The target is an HTH lysR-type domain-containing protein from Paraburkholderia, possibly a single domain of it.

Target sequence: MDQFKEVELFIEVAESGNISRAAEALDLSISAASRYLAAIEARLGVQLIRCNTRSLFLTEAGAEFHRRCKSVLTDLREAEAVAKKL

Starting nanobody, numbered sequentially along its chain: QVQLQESGGGLVQPGGSLRLSCAASGSISFLSPVGWYRQPPGKQREWVATISGYDPPEYADSVKGRFAISRDNAKNTVYLQMNDLKPEDTAVYYCNAKTRRGESWGQGTQVTVSS

A model of the two together, with the target as the first chain:
């Protein structure tokens, strides 16, 4: 399972608040997106996302993981920008 | 292919402000670049601003400090706040998204800055 794809899907769910929209944004079926979310949560041993009948929310662990993912992506983009200038 | 619809254009006096909106018909990845372009009368389309993921927004030199691009991921909408408008800002403004399915353009919204 592609760990970057799992993280990318998690980010899309966190930012949109909707797994169906996240799946559409990444050209995935809803079932595939659900499997990616299950895989990352299993790998980390924590629940990141919680659903009720109407809404999808981040858990406390999910919110912290999301914050850390933002920092990682920012640093990656800075590294790419530096490389482009060389 | 995602359909984009601009709104918020109009006639405004120099020094005035407008906020343009770009609503997408389908979901666009948070990481996909979305931006604004404009075509002044009798001139070629030129880049104005881009927002992509968590990167800082980027702007053309001619609009830096006056224009601000932002996005509302929950509403699937991108905005362009235009302040201190000048006659040179008169143009048709286009929204653009570079998605996995290809590049999409809106139909444009007219902004006219005239006394």
């Amino acid at each position: 399972m592609d760990q970057f794809k799992e993280v990318e899907l998690f980010i899309e769910v966190a930012e949109s608040g909707n797994i169906s929209r996240a799946a559409e944004a990444l050209d995935l079926s809803i079932s595939a997106a659900s499997r990616y979310l299950a895989a990352i949560e299993a790998r980390l041993g924590v629940q990141l996302i919680r659903c009720n009948t109407r809404s999808l929310f981040l858990t406390e662990a999910g919110a912290e993981f999301h914050r850390r993912c933002k920092s990682v992506l920012t640093d990656l983009r800075e590294a790419e920008a530096v490389a482009k200038k060389l | 292919q995602v359909q984009l619809q601009e709104s918020g254009g109009g006639l405004v006096q120099p020094g005035g402000s407008l906020r343009l909106s770009c609503a997408a018909s389908g979901s666009i990845s948070f990481l996909s670049p979305v931006g604004w372009y404009r075509q002044p009368p009798g001139k070629q389309r030129e880049w104005v601003a881009t927002i992509s993921g968590y990167d800082p927004p980027e702007y053309a030199d001619s609009v830096k400090g006056r224009f601000a691009i932002s996005r509302d991921n929950a509403k699937n909408t991108v905005y362009l706040q235009m302040n201190d408008l000048k006659p040179e800002d008169t143009a048709v403004y286009y929204c653009n998204a570079k998605t996995r399915r290809g590049e999409s353009w809106g139909q444009g919204t007219q902004v006219t800055v005239s006394s």

All structures here are computed, so every effect on binding is a prediction rather than a measurement.

Problem: If we introduce S29I and Y54H into the starting nanobody, should we expect it to improve?

Solution: No, expect a decline. Binder position 29, in the CDR1 loop, turns hydrophobic, while position 54, in CDR2, takes a smaller, more polar ring. Neither the start nor this candidate can be placed reliably on the target, so contacts cannot explain the result. The start remains the current lead.

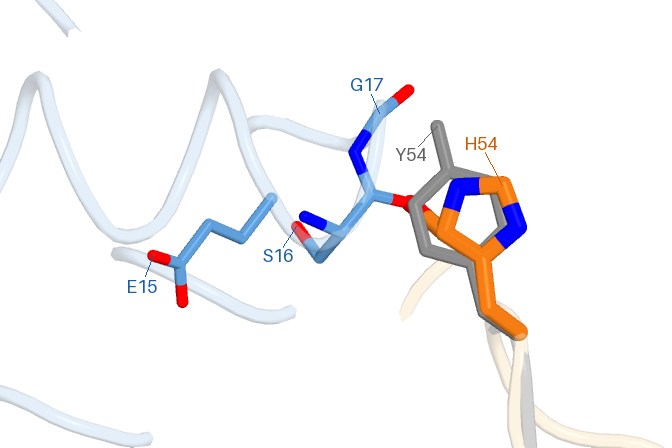
Y54H near target Glu15, Ser16 and Gly17, with the old binder overlaid on the new pose, the old side chain gray, the new one orange and target residues blue. Throughout, dashed lines are the polar contacts of just the one model drawn; the text counts only contacts that most of the models share.

Problem: Good or bad for predicted binding: S52N with R100I?

Solution: Bad. The binder gains an amide in CDR2 and trades a positive charge in CDR3 for a hydrocarbon. Its position on the target stays uncertain, and both mutations are dropped.

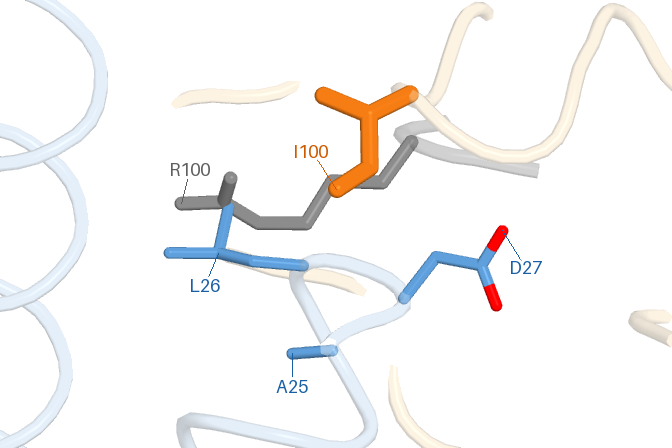
R100I near target Ala25, Leu26 and Asp27, with the old binder overlaid on the new pose.

Problem: Is the predicted effect of F30R with Y54W beneficial, detrimental or neutral?

Solution: Detrimental. An aromatic residue in CDR1 becomes charged, and the ring at binder position 54 grows. With no dependable model of the complex, we cannot trace the loss to either.

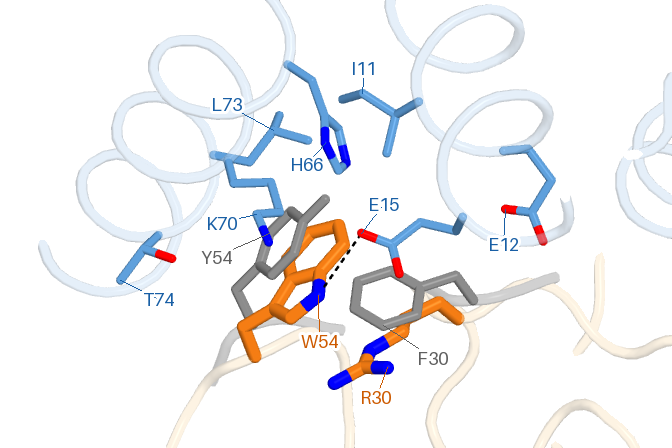
F30R and Y54W with target Ile11, Glu12, Glu15, His66 and Lys70.

Problem: Is the interaction with the target likely to be reinforced by F30H and L31K?

Solution: No, it is likely undermined. Neighboring hydrophobic residues in CDR1 give way to polar ones. That could cost useful nonpolar surface, but the docking is too uncertain to tell.

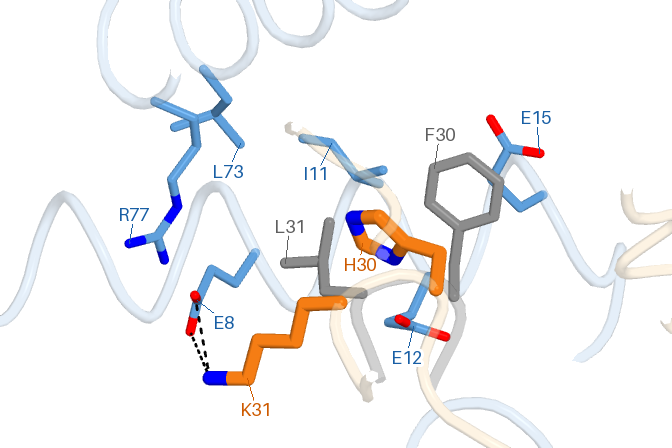
F30H and L31K with target Glu8, Ile11, Glu12 and Glu15.

Problem: How should a candidate with S27R and Y54F rank against the current lead in predicted binding?

Solution: Below it. CDR1 gains a long, positive side chain and CDR2 loses a hydroxyl. There is still no trustworthy arrangement to interpret, so we keep the start.

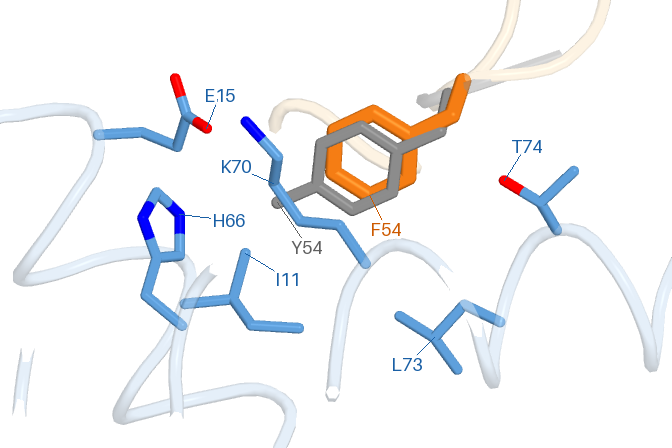
Y54F with target Ile11, Glu15, His66, Lys70 and Leu73.

Problem: If we introduce G26L, should we expect the binder to improve?

Solution: Yes, an improvement is expected. The model now settles on a binding position, with the binder's Leu26, in CDR1, resting against target Glu24. Glutamate has a nonpolar stem that leucine can cover, and replacing glycine may also restrain the loop. This candidate becomes the current lead.

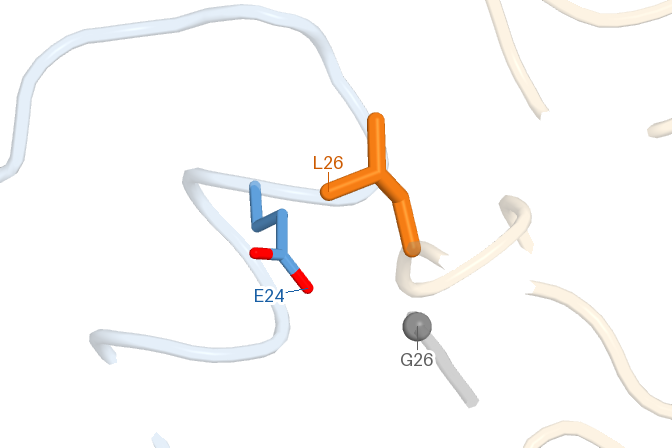
G26L beside target Glu24.

Problem: Good or bad for modeled binding: P56Y?

Solution: Bad. The binder's Pro56 makes no lasting contact with the target, yet with tyrosine there the docking becomes uncertain. Contacts do not explain this, though proline's rigid ring may help shape CDR2. Pro56 stays.

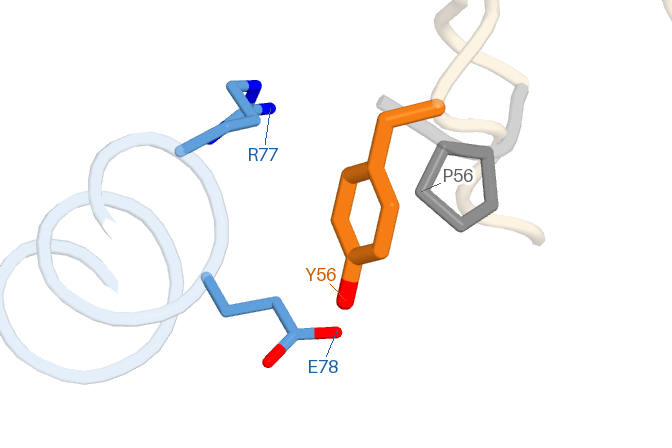
P56Y near target Arg77 and Glu78.

Problem: Which label fits the predicted effect of I28R: beneficial, detrimental or neutral?

Solution: Detrimental, and strongly so. The binder's Ile28 only grazes target Glu12 and Ala25, but the arginine candidate has no reliable placement. Isoleucine may support the CDR1 loop in a way that a long, charged side chain cannot, so its light contact is no guide to its importance. We keep it.

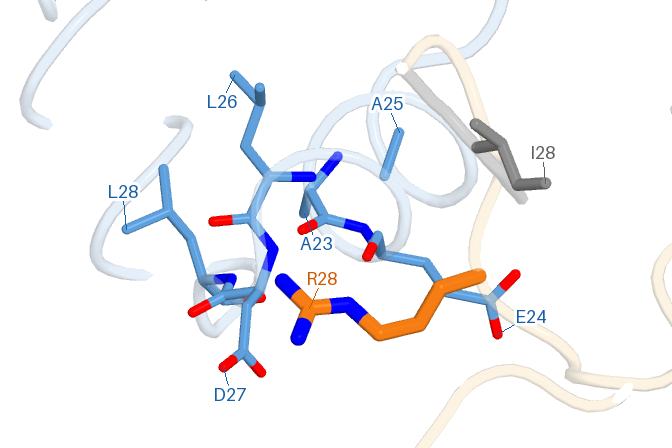
I28R near target Glu24, Ala25 and Leu26, with the candidate overlaid on the earlier design's pose.

Problem: Is S29A likely to strengthen the interaction?

Solution: Yes, it likely does. The binder's Ser29 hydrogen-bonds to target Glu12, whereas Ala29 nestles against target Ala25. Nearby, binder Leu31 gains contact with target Ile11 and a backbone hydrogen bond to Glu12, and the backbone of framework Asn73 bonds to target Arg21. A small nonpolar group seems to let the loop seat better, repaying the lost bond. S29A joins the current lead.

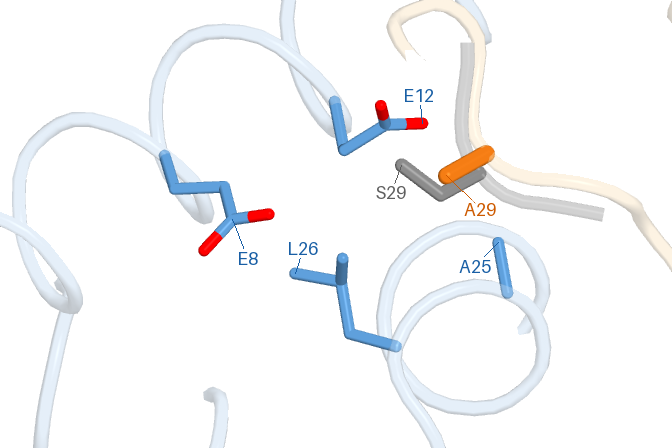
S29A with target Glu8, Glu12, Ala25 and Leu26.

Problem: Where should S27L rank against the current lead in computed binding?

Solution: Below it. The binder's Ser27 lies against target Glu24 and Ala25 and hydrogen-bonds to Glu24 through both side chain and backbone. Leu27 touches target Arg21 and Ala25 but loses its hold on Glu24 entirely. Leucine may be too long to let the backbone approach, and the mutation is dropped.

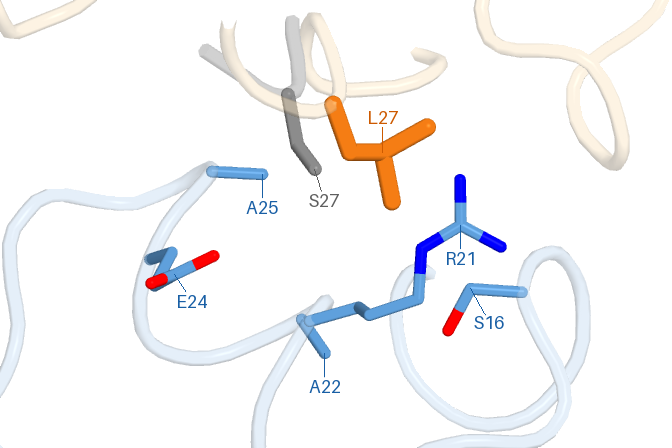
S27L with target Arg21, Glu24 and Ala25.

Problem: Should we expect A29R with S52F to improve the binder?

Solution: No, expect a steep decline. In the current lead, binder Ala29 sits against target Ala25, and binder Ser52 just brushes target Arg77. With both enlarged, the model no longer docks the binder with confidence. Crowding at position 29 is plausible, but the mutations are not tested separately.

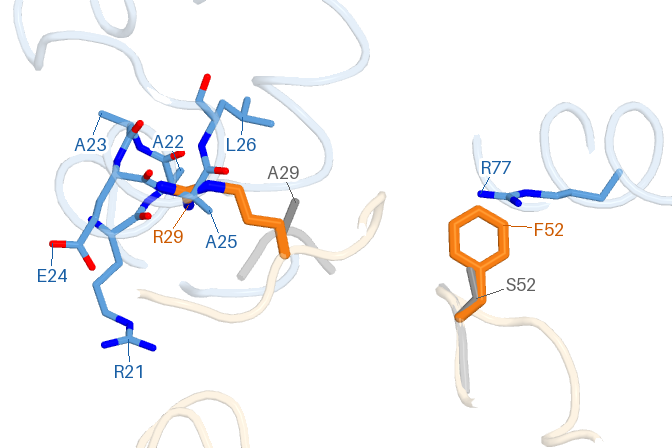
A29R and S52F near target Ala25 and Arg77, with the candidate overlaid on the earlier design's pose.

Problem: Good or bad for predicted binding: S52E with Y54F?

Solution: Good. The binder's Tyr54 lies among target Ile11, Glu15, Lys70 and Leu73, hydrogen-bonding to Glu15 and His66. Phe54 gives up those bonds and rests against Ile11, His66, Lys70 and Leu73, a largely nonpolar setting that may suit a plain ring. Binder Glu52 makes no persistent contact, where serine grazed Arg77. We cannot divide the credit, and both mutations are carried forward.

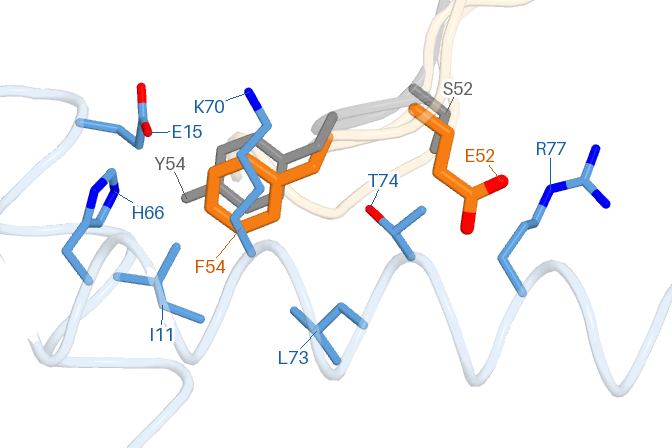
S52E and Y54F with target Ile11, His66, Lys70, Leu73 and Arg77.

Problem: Are L26G and F54Y together predicted to be beneficial, detrimental or neutral?

Solution: Severely detrimental. These reversions remove the binder's Leu26 from target Glu24 and restore the hydroxyl at position 54, and the placement becomes unreliable. Earlier leads dock well with Tyr54, whereas no design with Gly26 has, so losing leucine is the likelier cause, though it is not isolated here.

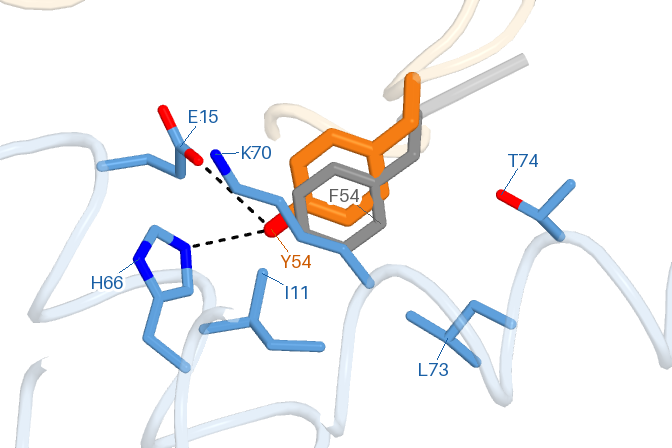
F54Y with target Ile11, Glu15, His66, Lys70 and Leu73.

Problem: Is the interaction likely to be reinforced by D55W and E58A?

Solution: Yes, it is likely reinforced. The binder's Asp55 and Glu58, both in CDR2, form salt bridges with target Arg77. Trp55 instead spreads over target Leu73, Thr74 and Arg77 and hydrogen-bonds to Thr74, while Ala58 makes no steady contact. Binder Glu52 now takes over the salt bridge. The pair appears to add buried surface while leaving Arg77 an acidic partner, and both enter the current lead.

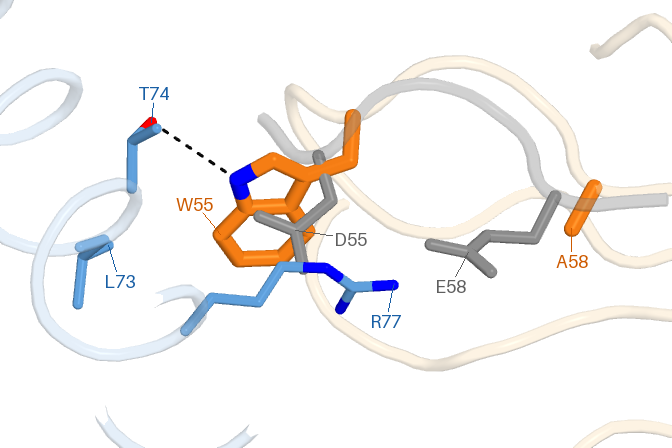
D55W and E58A with target Leu73, Thr74 and Arg77.

Problem: How should L26R with F54L rank against the current lead in modeled binding?

Solution: Far below it. The binder's Leu26 covers target Glu24, and its Phe54 meets target Ile11, His66, Lys70 and Leu73. After the mutations, no convincing complex emerges. Arginine might seem a natural partner for Glu24, but any such attraction fails to rescue this pair, and either change could be responsible.

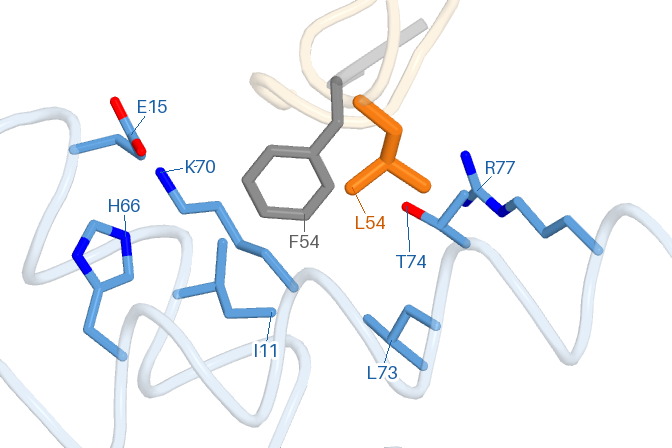
F54L with target Ile11, His66, Lys70 and Leu73.

Problem: If we introduce S27V and L31M, should we expect a better binder?

Solution: Yes, we should. The binder's Val27 loses serine's side-chain hydrogen bonds to target Arg21 and Glu24, but fits against Arg21, Glu24 and Ala25. Unlike leucine, it preserves the backbone bond to Glu24, perhaps because it is shorter. Binder Met31 keeps the backbone bond to target Glu12 but gives up Leu31's contacts with Ile11 and Leu73, and binder Phe54 also leaves Leu73. These contacts do not fully explain the gain, and neither mutation is isolated. Both are kept.

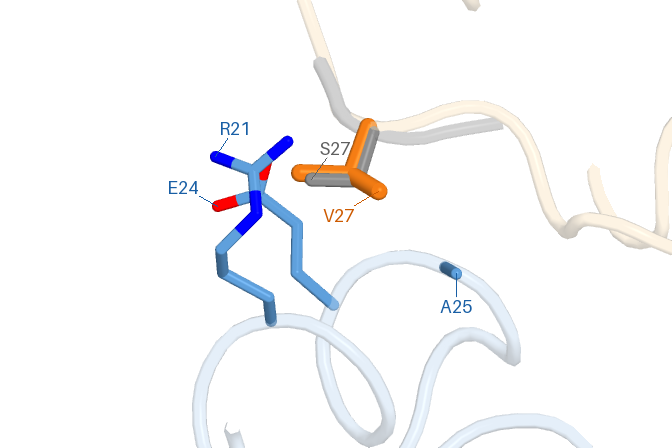
S27V with target Arg21, Glu24 and Ala25.

Problem: Good or bad for computed binding: F54Q?

Solution: Very bad. The binder's Phe54 rests against target Ile11, His66 and Lys70. Gln54 still touches Lys70 and hydrogen-bonds to its backbone and to Thr74, but abandons Ile11 and His66. New polar bonds apparently cannot replace a ring covering this patch, so Phe54 stays.

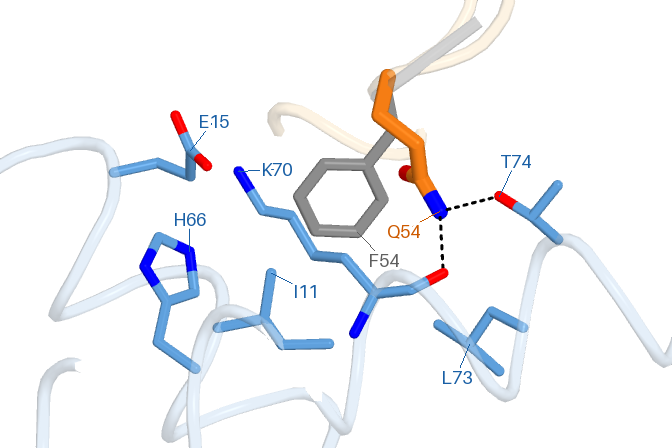
F54Q with target Ile11, His66, Lys70 and Thr74.

Problem: Choose one label for the expected effect of F30M: beneficial, detrimental or neutral.

Solution: Detrimental. Like Phe30, the binder's Met30 lies against target Glu15 and bonds to Glu12 through its backbone. The losses are elsewhere: binder Ala29 slips off target Glu12, and binder Phe54 off Ile11 and His66. The rigid ring may help position its neighbors, and we retain it.

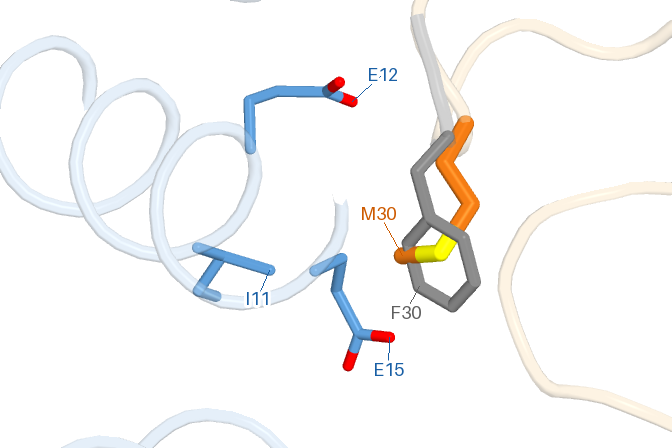
F30M with target Ile11, Glu12 and Glu15.

Problem: Is W55M likely to reinforce the interaction?

Solution: No, it likely weakens it. The binder's Met55 still touches target Thr74 and Arg77, but loses tryptophan's contact with Leu73 and its hydrogen bond to Thr74. Binder Phe30 picks up target Ile11 and Phe54 regains Leu73, apparently without making up for the broad ring and its NH donor. Trp55 stays.

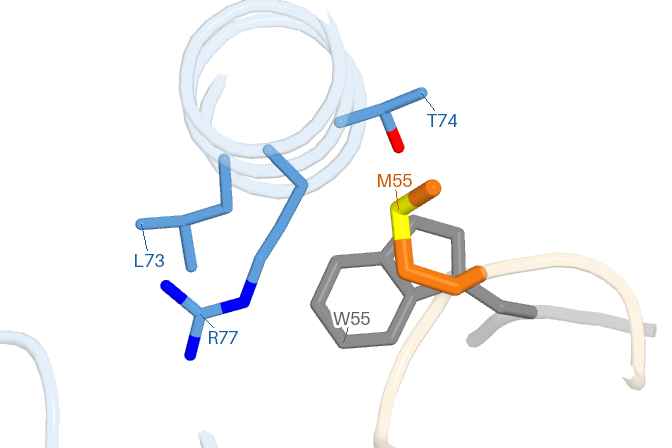
W55M with target Leu73, Thr74 and Arg77.

The best design overall carries G26L, S27V, S29A, L31M, S52E, Y54F, D55W and E58A. It is predicted to bind far better than the start, with a confidently modeled interface.

Final sequence: QVQLQESGGGLVQPGGSLRLSCAASLVIAFMSPVGWYRQPPGKQREWVATIEGFWPPAYADSVKGRFAISRDNAKNTVYLQMNDLKPEDTAVYYCNAKTRRGESWGQGTQVTVSS

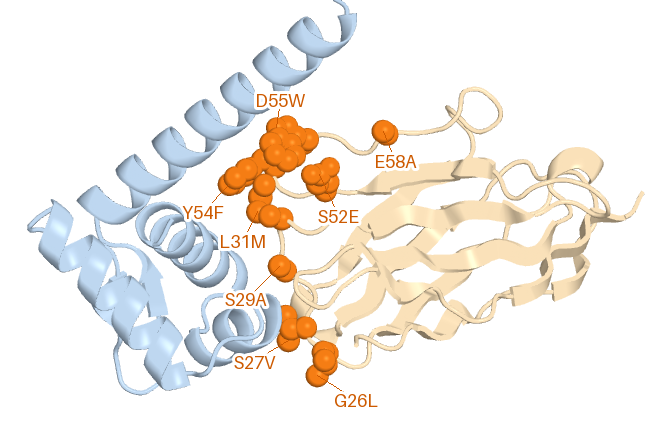
The whole final complex, with the target pale blue, the binder pale orange and side chains that differ from the start as orange spheres.

What, then, does this target want from a binder? Along CDR1, the predictions favor nonpolar side chains sized to a mostly helical surface: Leu26 against target Glu24, a compact Val27 against Arg21, Glu24 and Ala25, and a small Ala29 against Glu12 and Ala25. Binder Phe30 covers target Glu15. The backbone supplies hydrogen bonds, from binder position 27 to target Glu24 and from positions 30 and 31 to Glu12.

In CDR2, they favor aromatic rings, with Phe54 against target Ile11, His66 and Lys70, and Trp55 across Leu73, Thr74 and Arg77. An acidic residue, here binder Glu52, pairs with Arg77. The model adds support from the binder's framework, where Asn73 and Asn76 bond to target Arg21, and from CDR3, where Arg100 and Arg101 form salt bridges with target Glu8 and Asp27, respectively.

The predictions argue against glycine at binder position 26, leucine at 27, and swapping the rings at 30, 54 or 55 for flexible chains. They also favor leaving Ile28 and Pro56 alone, despite their scant contact. Finally, although the target offers CDR1 several acidic residues, every candidate that adds arginine or lysine to that loop is predicted to bind worse.